The binder covers a largely helical surface of cytidylate kinase from Euryarchaeota, where patches of aliphatic and aromatic side chains lie among many arginines and acidic residues. It is a helical minibinder of 68 residues, and it meets this surface with helix 2, the following loop, and helices 3 and 4.

Target sequence: MGKGLVVTISGPPGSGKSTLAKLLSKRDCFKLISIGEIFREMARERGMSLEEFSERALRDLRIDEELDRKQKEIVESLRDKEENLVVDSRLGGWILEDADLKVYLHAPLEVRGRRVSERDGIPLEEAIERIRKRECMERERYMRAYGIDLEDIAPYDLIINSEKWEPEGLLKIIECALKFLKGGRSPC

Starting binder sequence: MTIEEKREKLRELKEKIPKSDPILQKLLQIFIKHPEFPSPFSYEALEEIFEENGYGDIFDEMFSILFS

Co-folded model of the target and the binder:
């Protein structure tokens, strides 16, 4: 009896990360695991409302370390039950060291800005500025909190510029990668 | 932008969320109380919660206010 497959998908805002994770979940028998779901579970375990836990998390940075442990625990538990998992997480590739495939999606800032502009109905220059500010802040915060540079691609097995492919194309690339992993496992 | 200017803009943004969505109302109030967001994981989790409820654009605007 084998363990389920674990795929992580990470990337900056507007890279297509969540779209790809949802496609993999819908089309290839993967269960989607997200940071929001884990956060809600942590609140439930403490008997706290979501807003009570959120306010505590802002004041207690040790909750980030607990999120890391919880993410690992949930993933290991589900893969031990032979669940195939896709993890949609900014740090999943760093934290889930034993994931079978760690994917990083990126795209040029202008491309990501255009996607946000169309999604939110705002001018392109405004979308680009919002993304730039967010990325700068996130990179600084993750470096300070973990010593991790979000732009460092070292932990990833597959790095894709998502500009070049439609979402279905990206899915086919991931399916091919899974088919040929050393050790011969495949989903479904 | 000063802390108080950020709070005023966040209060205006909060008025755009329907009263029928009390969880998002309360979450936005937390940002009004605490304009800095100290935790990378907590931020990503809260962003996902806003997006699941159809308010990803509101979260993006809130972020722009917080870090202006």

All structures and binding effects described here are computed predictions rather than measurements. Each variant is made from the working design, the best so far, and compared with it. Mutations are always in the binder and are carried forward only where stated.

Consider D57N, at a helix 4 aspartate that rests against target D120. Predicted affinity is neither raised nor lowered to any clear degree. The asparagine keeps that contact, so removing the charge appears to offer little. Elsewhere, binder K26 loses its salt bridge to target E51.

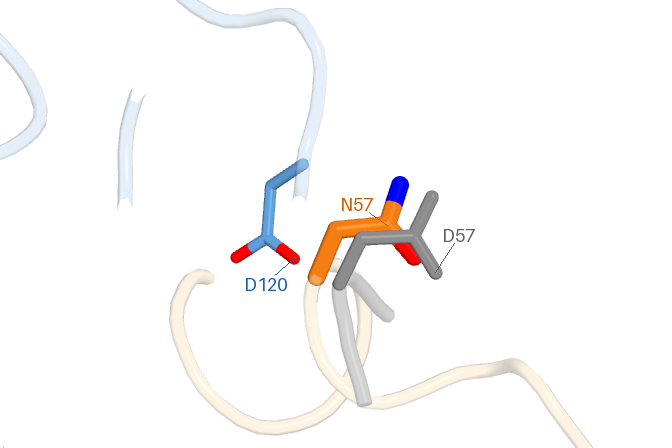
D57N beside target D120, with the old side chain in gray, the new one in orange and target residues in blue. These views use one predicted model apiece and draw its polar contacts as dashes; the text goes by what most predictions agree on, which may be fewer bonds.

Binding is evaluated for Y43Q, which replaces a helix 3 tyrosine that has no consistent partner on the target. The mutation helps predicted binding and enters the working design. The glutamine hydrogen-bonds to target E138 and R141. Its amide can both donate and accept, which probably suits this pair of oppositely charged residues better than the rigid ring does.

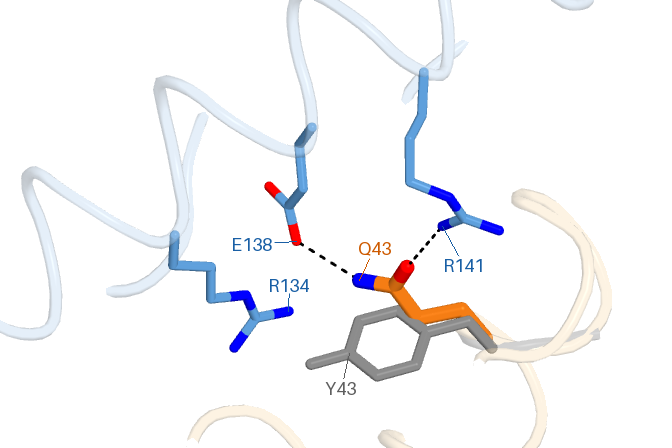
Y43Q with target R134, E138 and R141.

K26L removes a helix 2 lysine that forms a salt bridge with target E51. With it in place, the modelled binder appears to underperform the working design. The binder shifts on the target, the leucine settles against target F39, F53 and S54, and binder H34 loses its hydrogen bond to target R59. The new hydrophobic contacts seem not to repay the polar ones given up in the move.

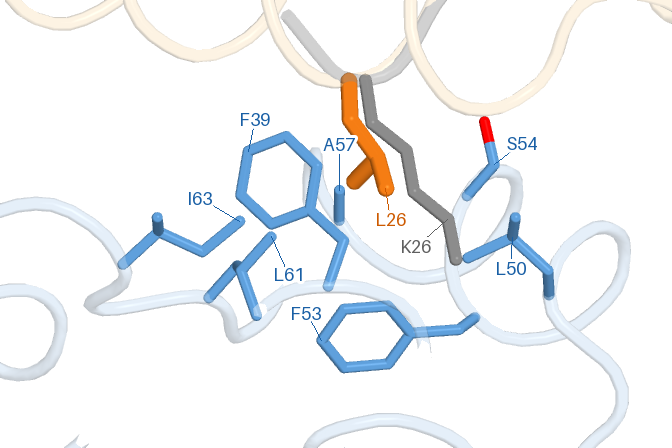
K26L near target F39, F53 and S54, with the old binder superposed on the new pose.

I49M alters a helix 3 isoleucine lying against target L50, while F67N replaces a helix 4 phenylalanine lying against target M137 and R141. The pair is expected to weaken the complex greatly. The variant cannot be placed reliably on the target, so its contacts are unknown. Loss of hydrophobic packing is a plausible cause, but neither mutation can be singled out.

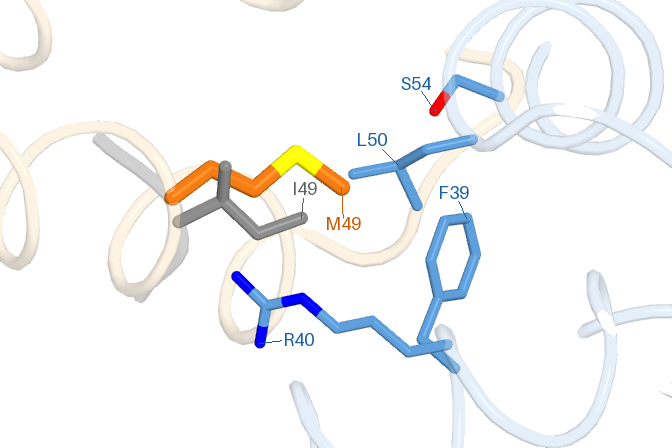
I49M near target F39, R40 and L50, with the variant superposed on the earlier design's pose.

Consider I30Y with E36R. The helix 2 isoleucine contacts target E51 and E55, and the loop glutamate only grazes target L58. Predicted affinity is lowered, and no dependable binding geometry emerges. The tyrosine may be too bulky for its site, or the charge reversal may unsettle the loop, but there are no contacts to decide between these ideas.

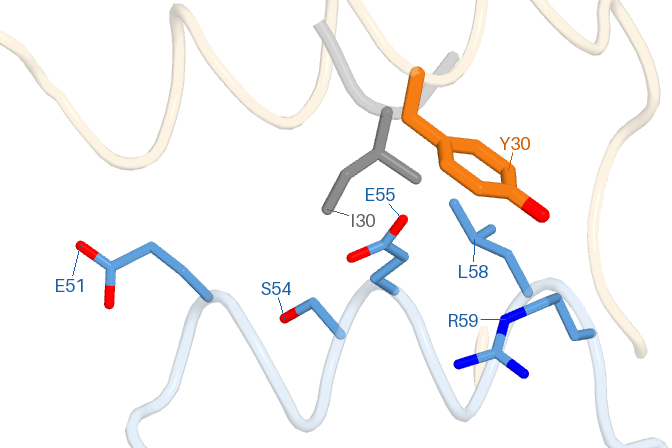
I30Y with target E51, S54, E55 and L58.

Binding is next evaluated for S42M, at a helix 3 serine that only just reaches target F39, A57, D64 and L67. The mutation helps predicted binding greatly and is kept. The methionine packs against target F39, S54, A57 and L58, apparently filling a mostly hydrophobic space that serine leaves open. Hydrogen bonds also appear from binder H34 to target E55 and from the backbone of binder F41 to target D64, suggesting that the surrounding segment seats better.

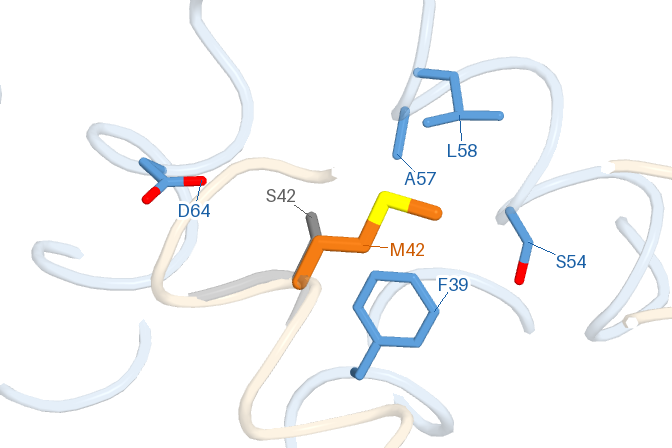
S42M among target F39, S54, A57 and L58.

E48F replaces a helix 3 glutamate that hydrogen-bonds to target S34 and the backbone of G36, and F59L replaces a helix 4 phenylalanine in marginal contact with target R134. With both in place, the binder is predicted to fall behind the working design. The new phenylalanine lies on target S34 and G36 without hydrogen bonding, and the leucine has no regular target contact. The lost hydrogen bonds are a likely cost, although F59L may contribute.

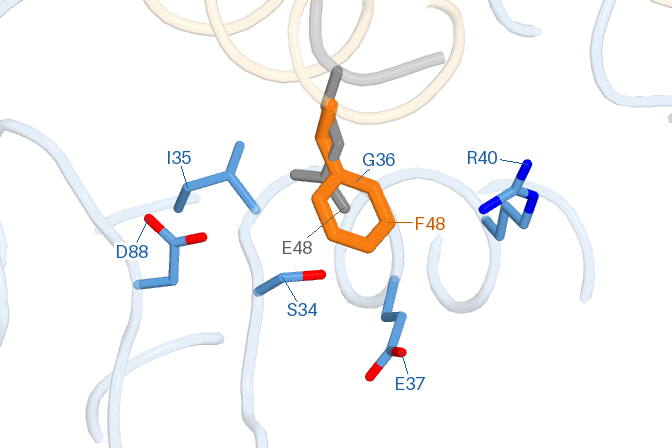
E48F with target S34, G36 and D88.

S64D puts an acid on helix 4 in place of a serine that makes no lasting contact with the target. It is expected to leave the strength of the complex about unchanged. The aspartate forms a salt bridge with target R130, but such a pairing may return little more than it costs to draw both charges away from water.

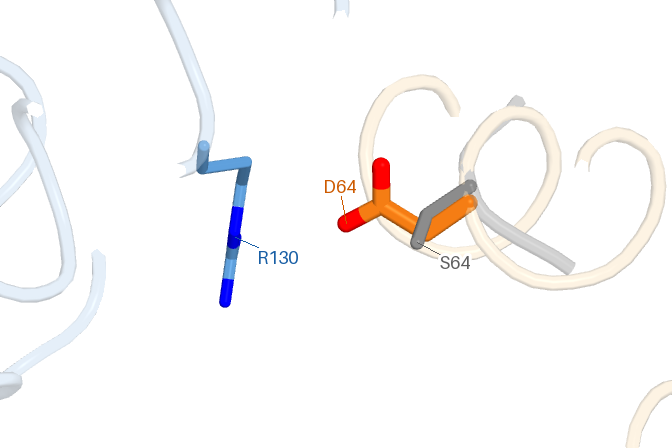
S64D with target R130.

Consider I23E with F63I. The helix 2 isoleucine brushes target L50, and the helix 4 phenylalanine rests on target R134 and M137. Computed affinity is raised, and both mutations join the working design. The glutamate forms a salt bridge with target R40 and lies against target L50, which binder L27 now contacts too. The new isoleucine scarcely reaches target R134 and M137. The contacts point to I23E as the likelier source of the gain, but neither mutation is tested alone.

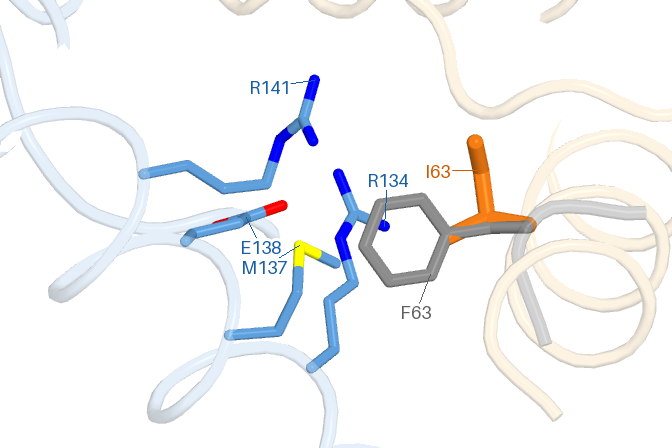
F63I with target R134, M137, E138 and R141.

Binding is evaluated for S39P, at a loop serine that hydrogen-bonds to target D64. In the prediction it neither helps nor hurts appreciably. Proline gives up the hydrogen bond and packs against target L61 and D64, so added packing or a stiffer loop may balance the loss.

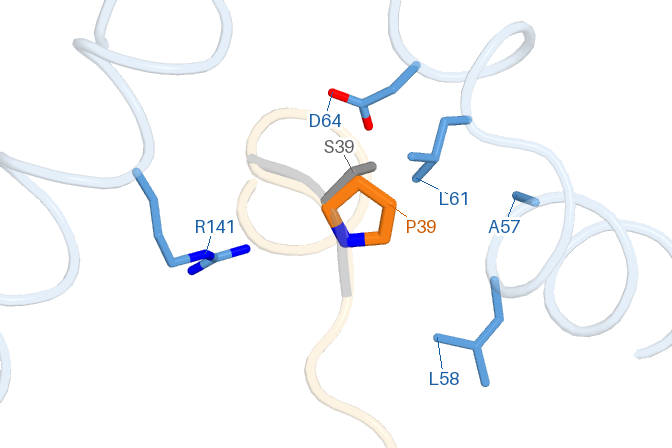
S39P with target L58, L61 and D64.

S64D is tried again, now alongside binder I63, with the serine still lacking a stable target contact. With it in place, the modelled binder appears to match the working design. The aspartate pairs with both target R130 and R134, while binder I30 loses contact with target E51. Here too, added salt bridges bring no evident advantage.

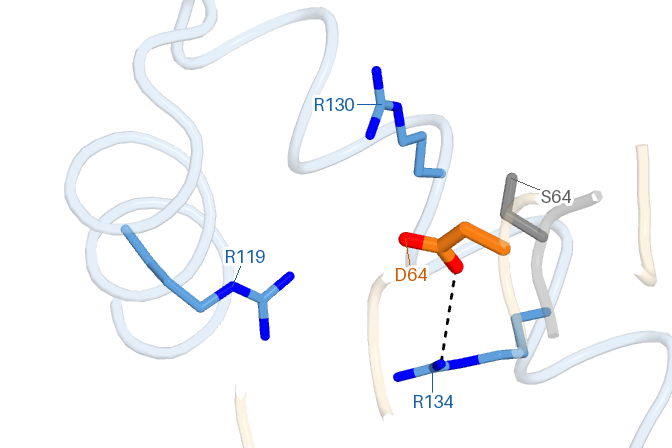
S64D with target R119, R130 and R134.

M42Y replaces the helix 3 methionine seated on target F39, S54, A57 and L58, and F59E replaces the helix 4 phenylalanine that skims target R134. Together they are expected to weaken the complex. The tyrosine keeps the same partners and adds a hydrogen bond to the backbone of target S54, and the glutamate forms a salt bridge with target R134. These contacts do not explain the decline. Elsewhere, binder E47 gains a salt bridge to target R90, but binder E44 loses one to target K17 and binder I49 leaves target R40. The ring may nudge helix 3, or binder F59 may support the fold.

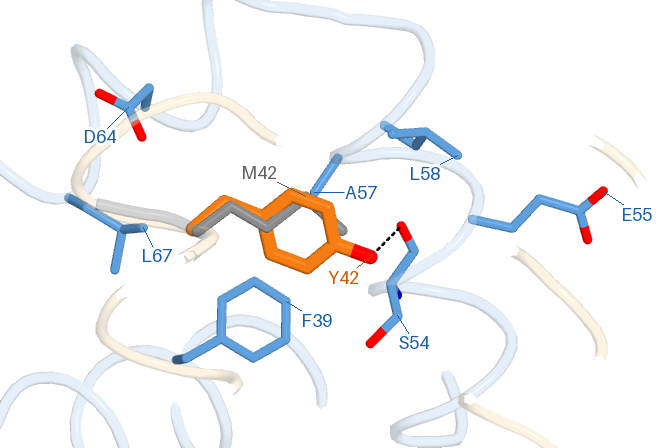
M42Y among target F39, S54, A57 and L58.

Consider L27I, at a helix 2 leucine that contacts target L50 and E51. Predicted affinity stays about level with that of the working design. Isoleucine reaches the same residues, although binder I30 slips off target E51. The site seems to accept either branching pattern.

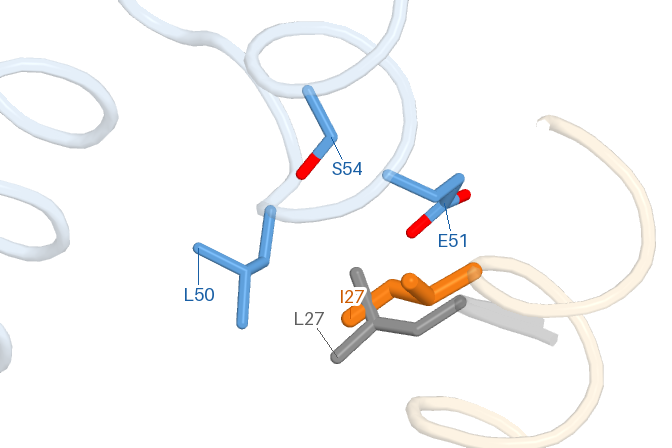
L27I with target L50, E51 and S54.

Binding is evaluated for I30V with F41M. The helix 2 isoleucine touches target E51 and E55, and the helix 3 phenylalanine sits among target I35, D64, L67, D68, L91, I95 and Y146. The pair helps predicted binding and is carried forward. Valine retains both partners, while methionine keeps the backbone hydrogen bond to target D64 and most of the packing, giving up target I35 and L91. No new contact accounts for the improvement. A less bulky side chain may fit more easily at either site.

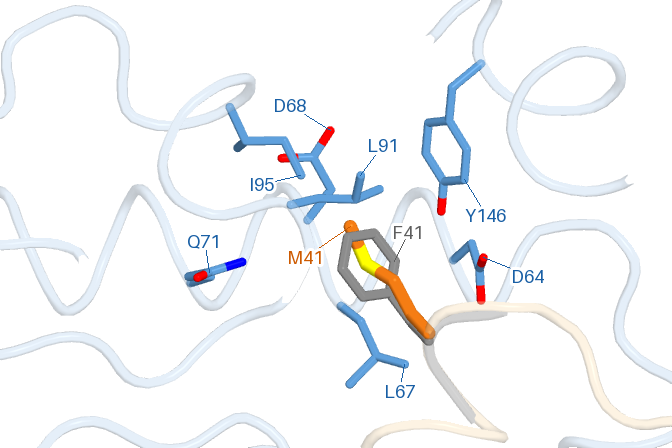
F41M among target D64, L67, D68, I95 and Y146.

H34F replaces a loop histidine that hydrogen-bonds to target E55 and R59. With it in place, the binder is predicted to perform much like the working design. The phenylalanine lies against the same residues, and its packing may make up for the missing hydrogen bonds.

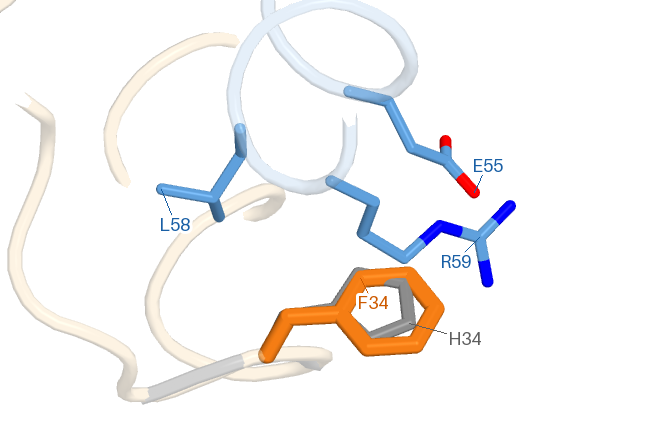
H34F with target E55, L58 and R59.

F37M changes a loop phenylalanine that now rests on target M137 and R141. It is expected to leave the complex about as stable as before. Methionine contacts the same pair, suggesting that an aromatic ring is not required here.

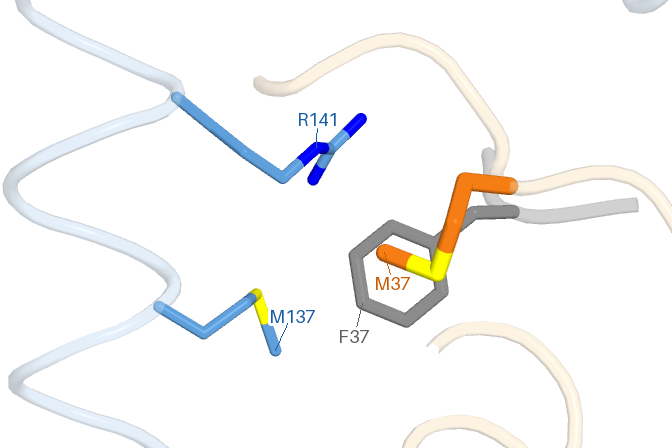
F37M with target M137 and R141.

Consider M41A, which trims the helix 3 methionine in contact with target D64, L67, D68, I95 and Y146. Computed affinity shows no clear rise or fall. Alanine keeps the backbone hydrogen bond to target D64 and still touches target D64 and L67, while binder P40 and M42 lose backbone hydrogen bonds and binder I49 gains contact with target G36. Filling this pocket apparently matters less than its many contacts suggest.

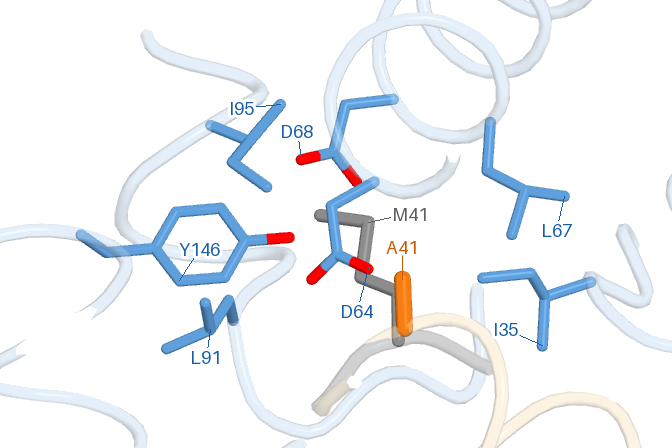
M41A with target D64, L67, I95 and Y146.

Binding is evaluated for K33D, which reverses the charge of a helix 2 lysine paired with target E55. It neither helps nor hurts predicted binding noticeably. The aspartate makes no persistent target contact, so the original salt bridge probably contributes little.

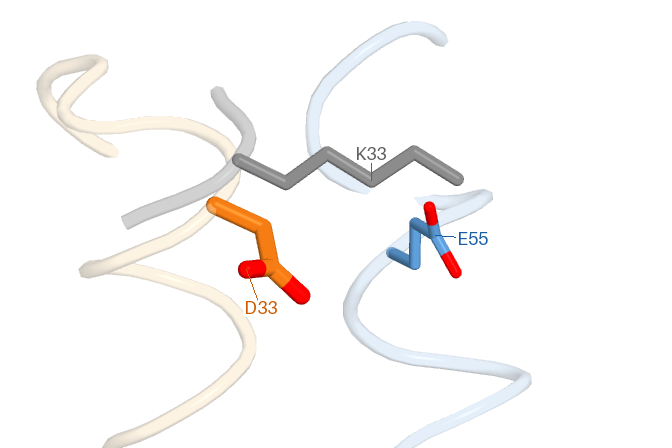
K33D with target E55.

The best design overall is the one reached with I30V and F41M, which also carries Y43Q, S42M, I23E and F63I. It is predicted to bind far better than the starting design, and its interface is modelled with confidence.

Final binder sequence: MTIEEKREKLRELKEKIPKSDPELQKLLQVFIKHPEFPSPMMQEALEEIFEENGYGDIFDEMISILFS

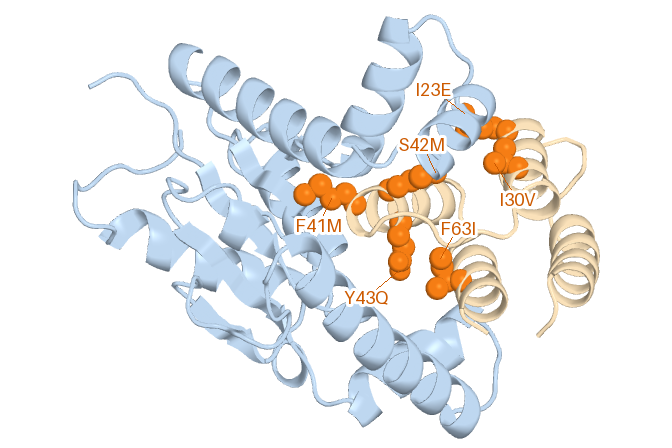
The final complex, with the target in pale blue, the binder in pale orange and the side chains that differ from the start as orange spheres.

The predictions favor an interface built around binder helix 3. The best supported choices are a flexible hydrophobic methionine at position 42, against target F39, A57 and L58, and a glutamine at 43, hydrogen-bonded to target E138 and R141. Around them, binder E44 and E48 hydrogen-bond to the target backbone, and binder E47, E51, E52 and D60 pair with target arginines. Glutamate at 23 with isoleucine at 63, and valine at 30 with methionine at 41, are favored as pairs, although alanine serves about equally at 41.

Binder positions 27, 33, 34, 37, 39, 57 and 64 tolerate the substitutions tried, and extra salt bridges from 64 bring no predicted gain. The predictions disfavor leucine in place of binder K26 and, most strongly, the joint replacement of the hydrophobic I49 and F67 by methionine and asparagine. They also argue for caution with aromatic rings at 30, 42 and 48, arginine at 36 and removal of binder F59, though each of these is seen only alongside another mutation.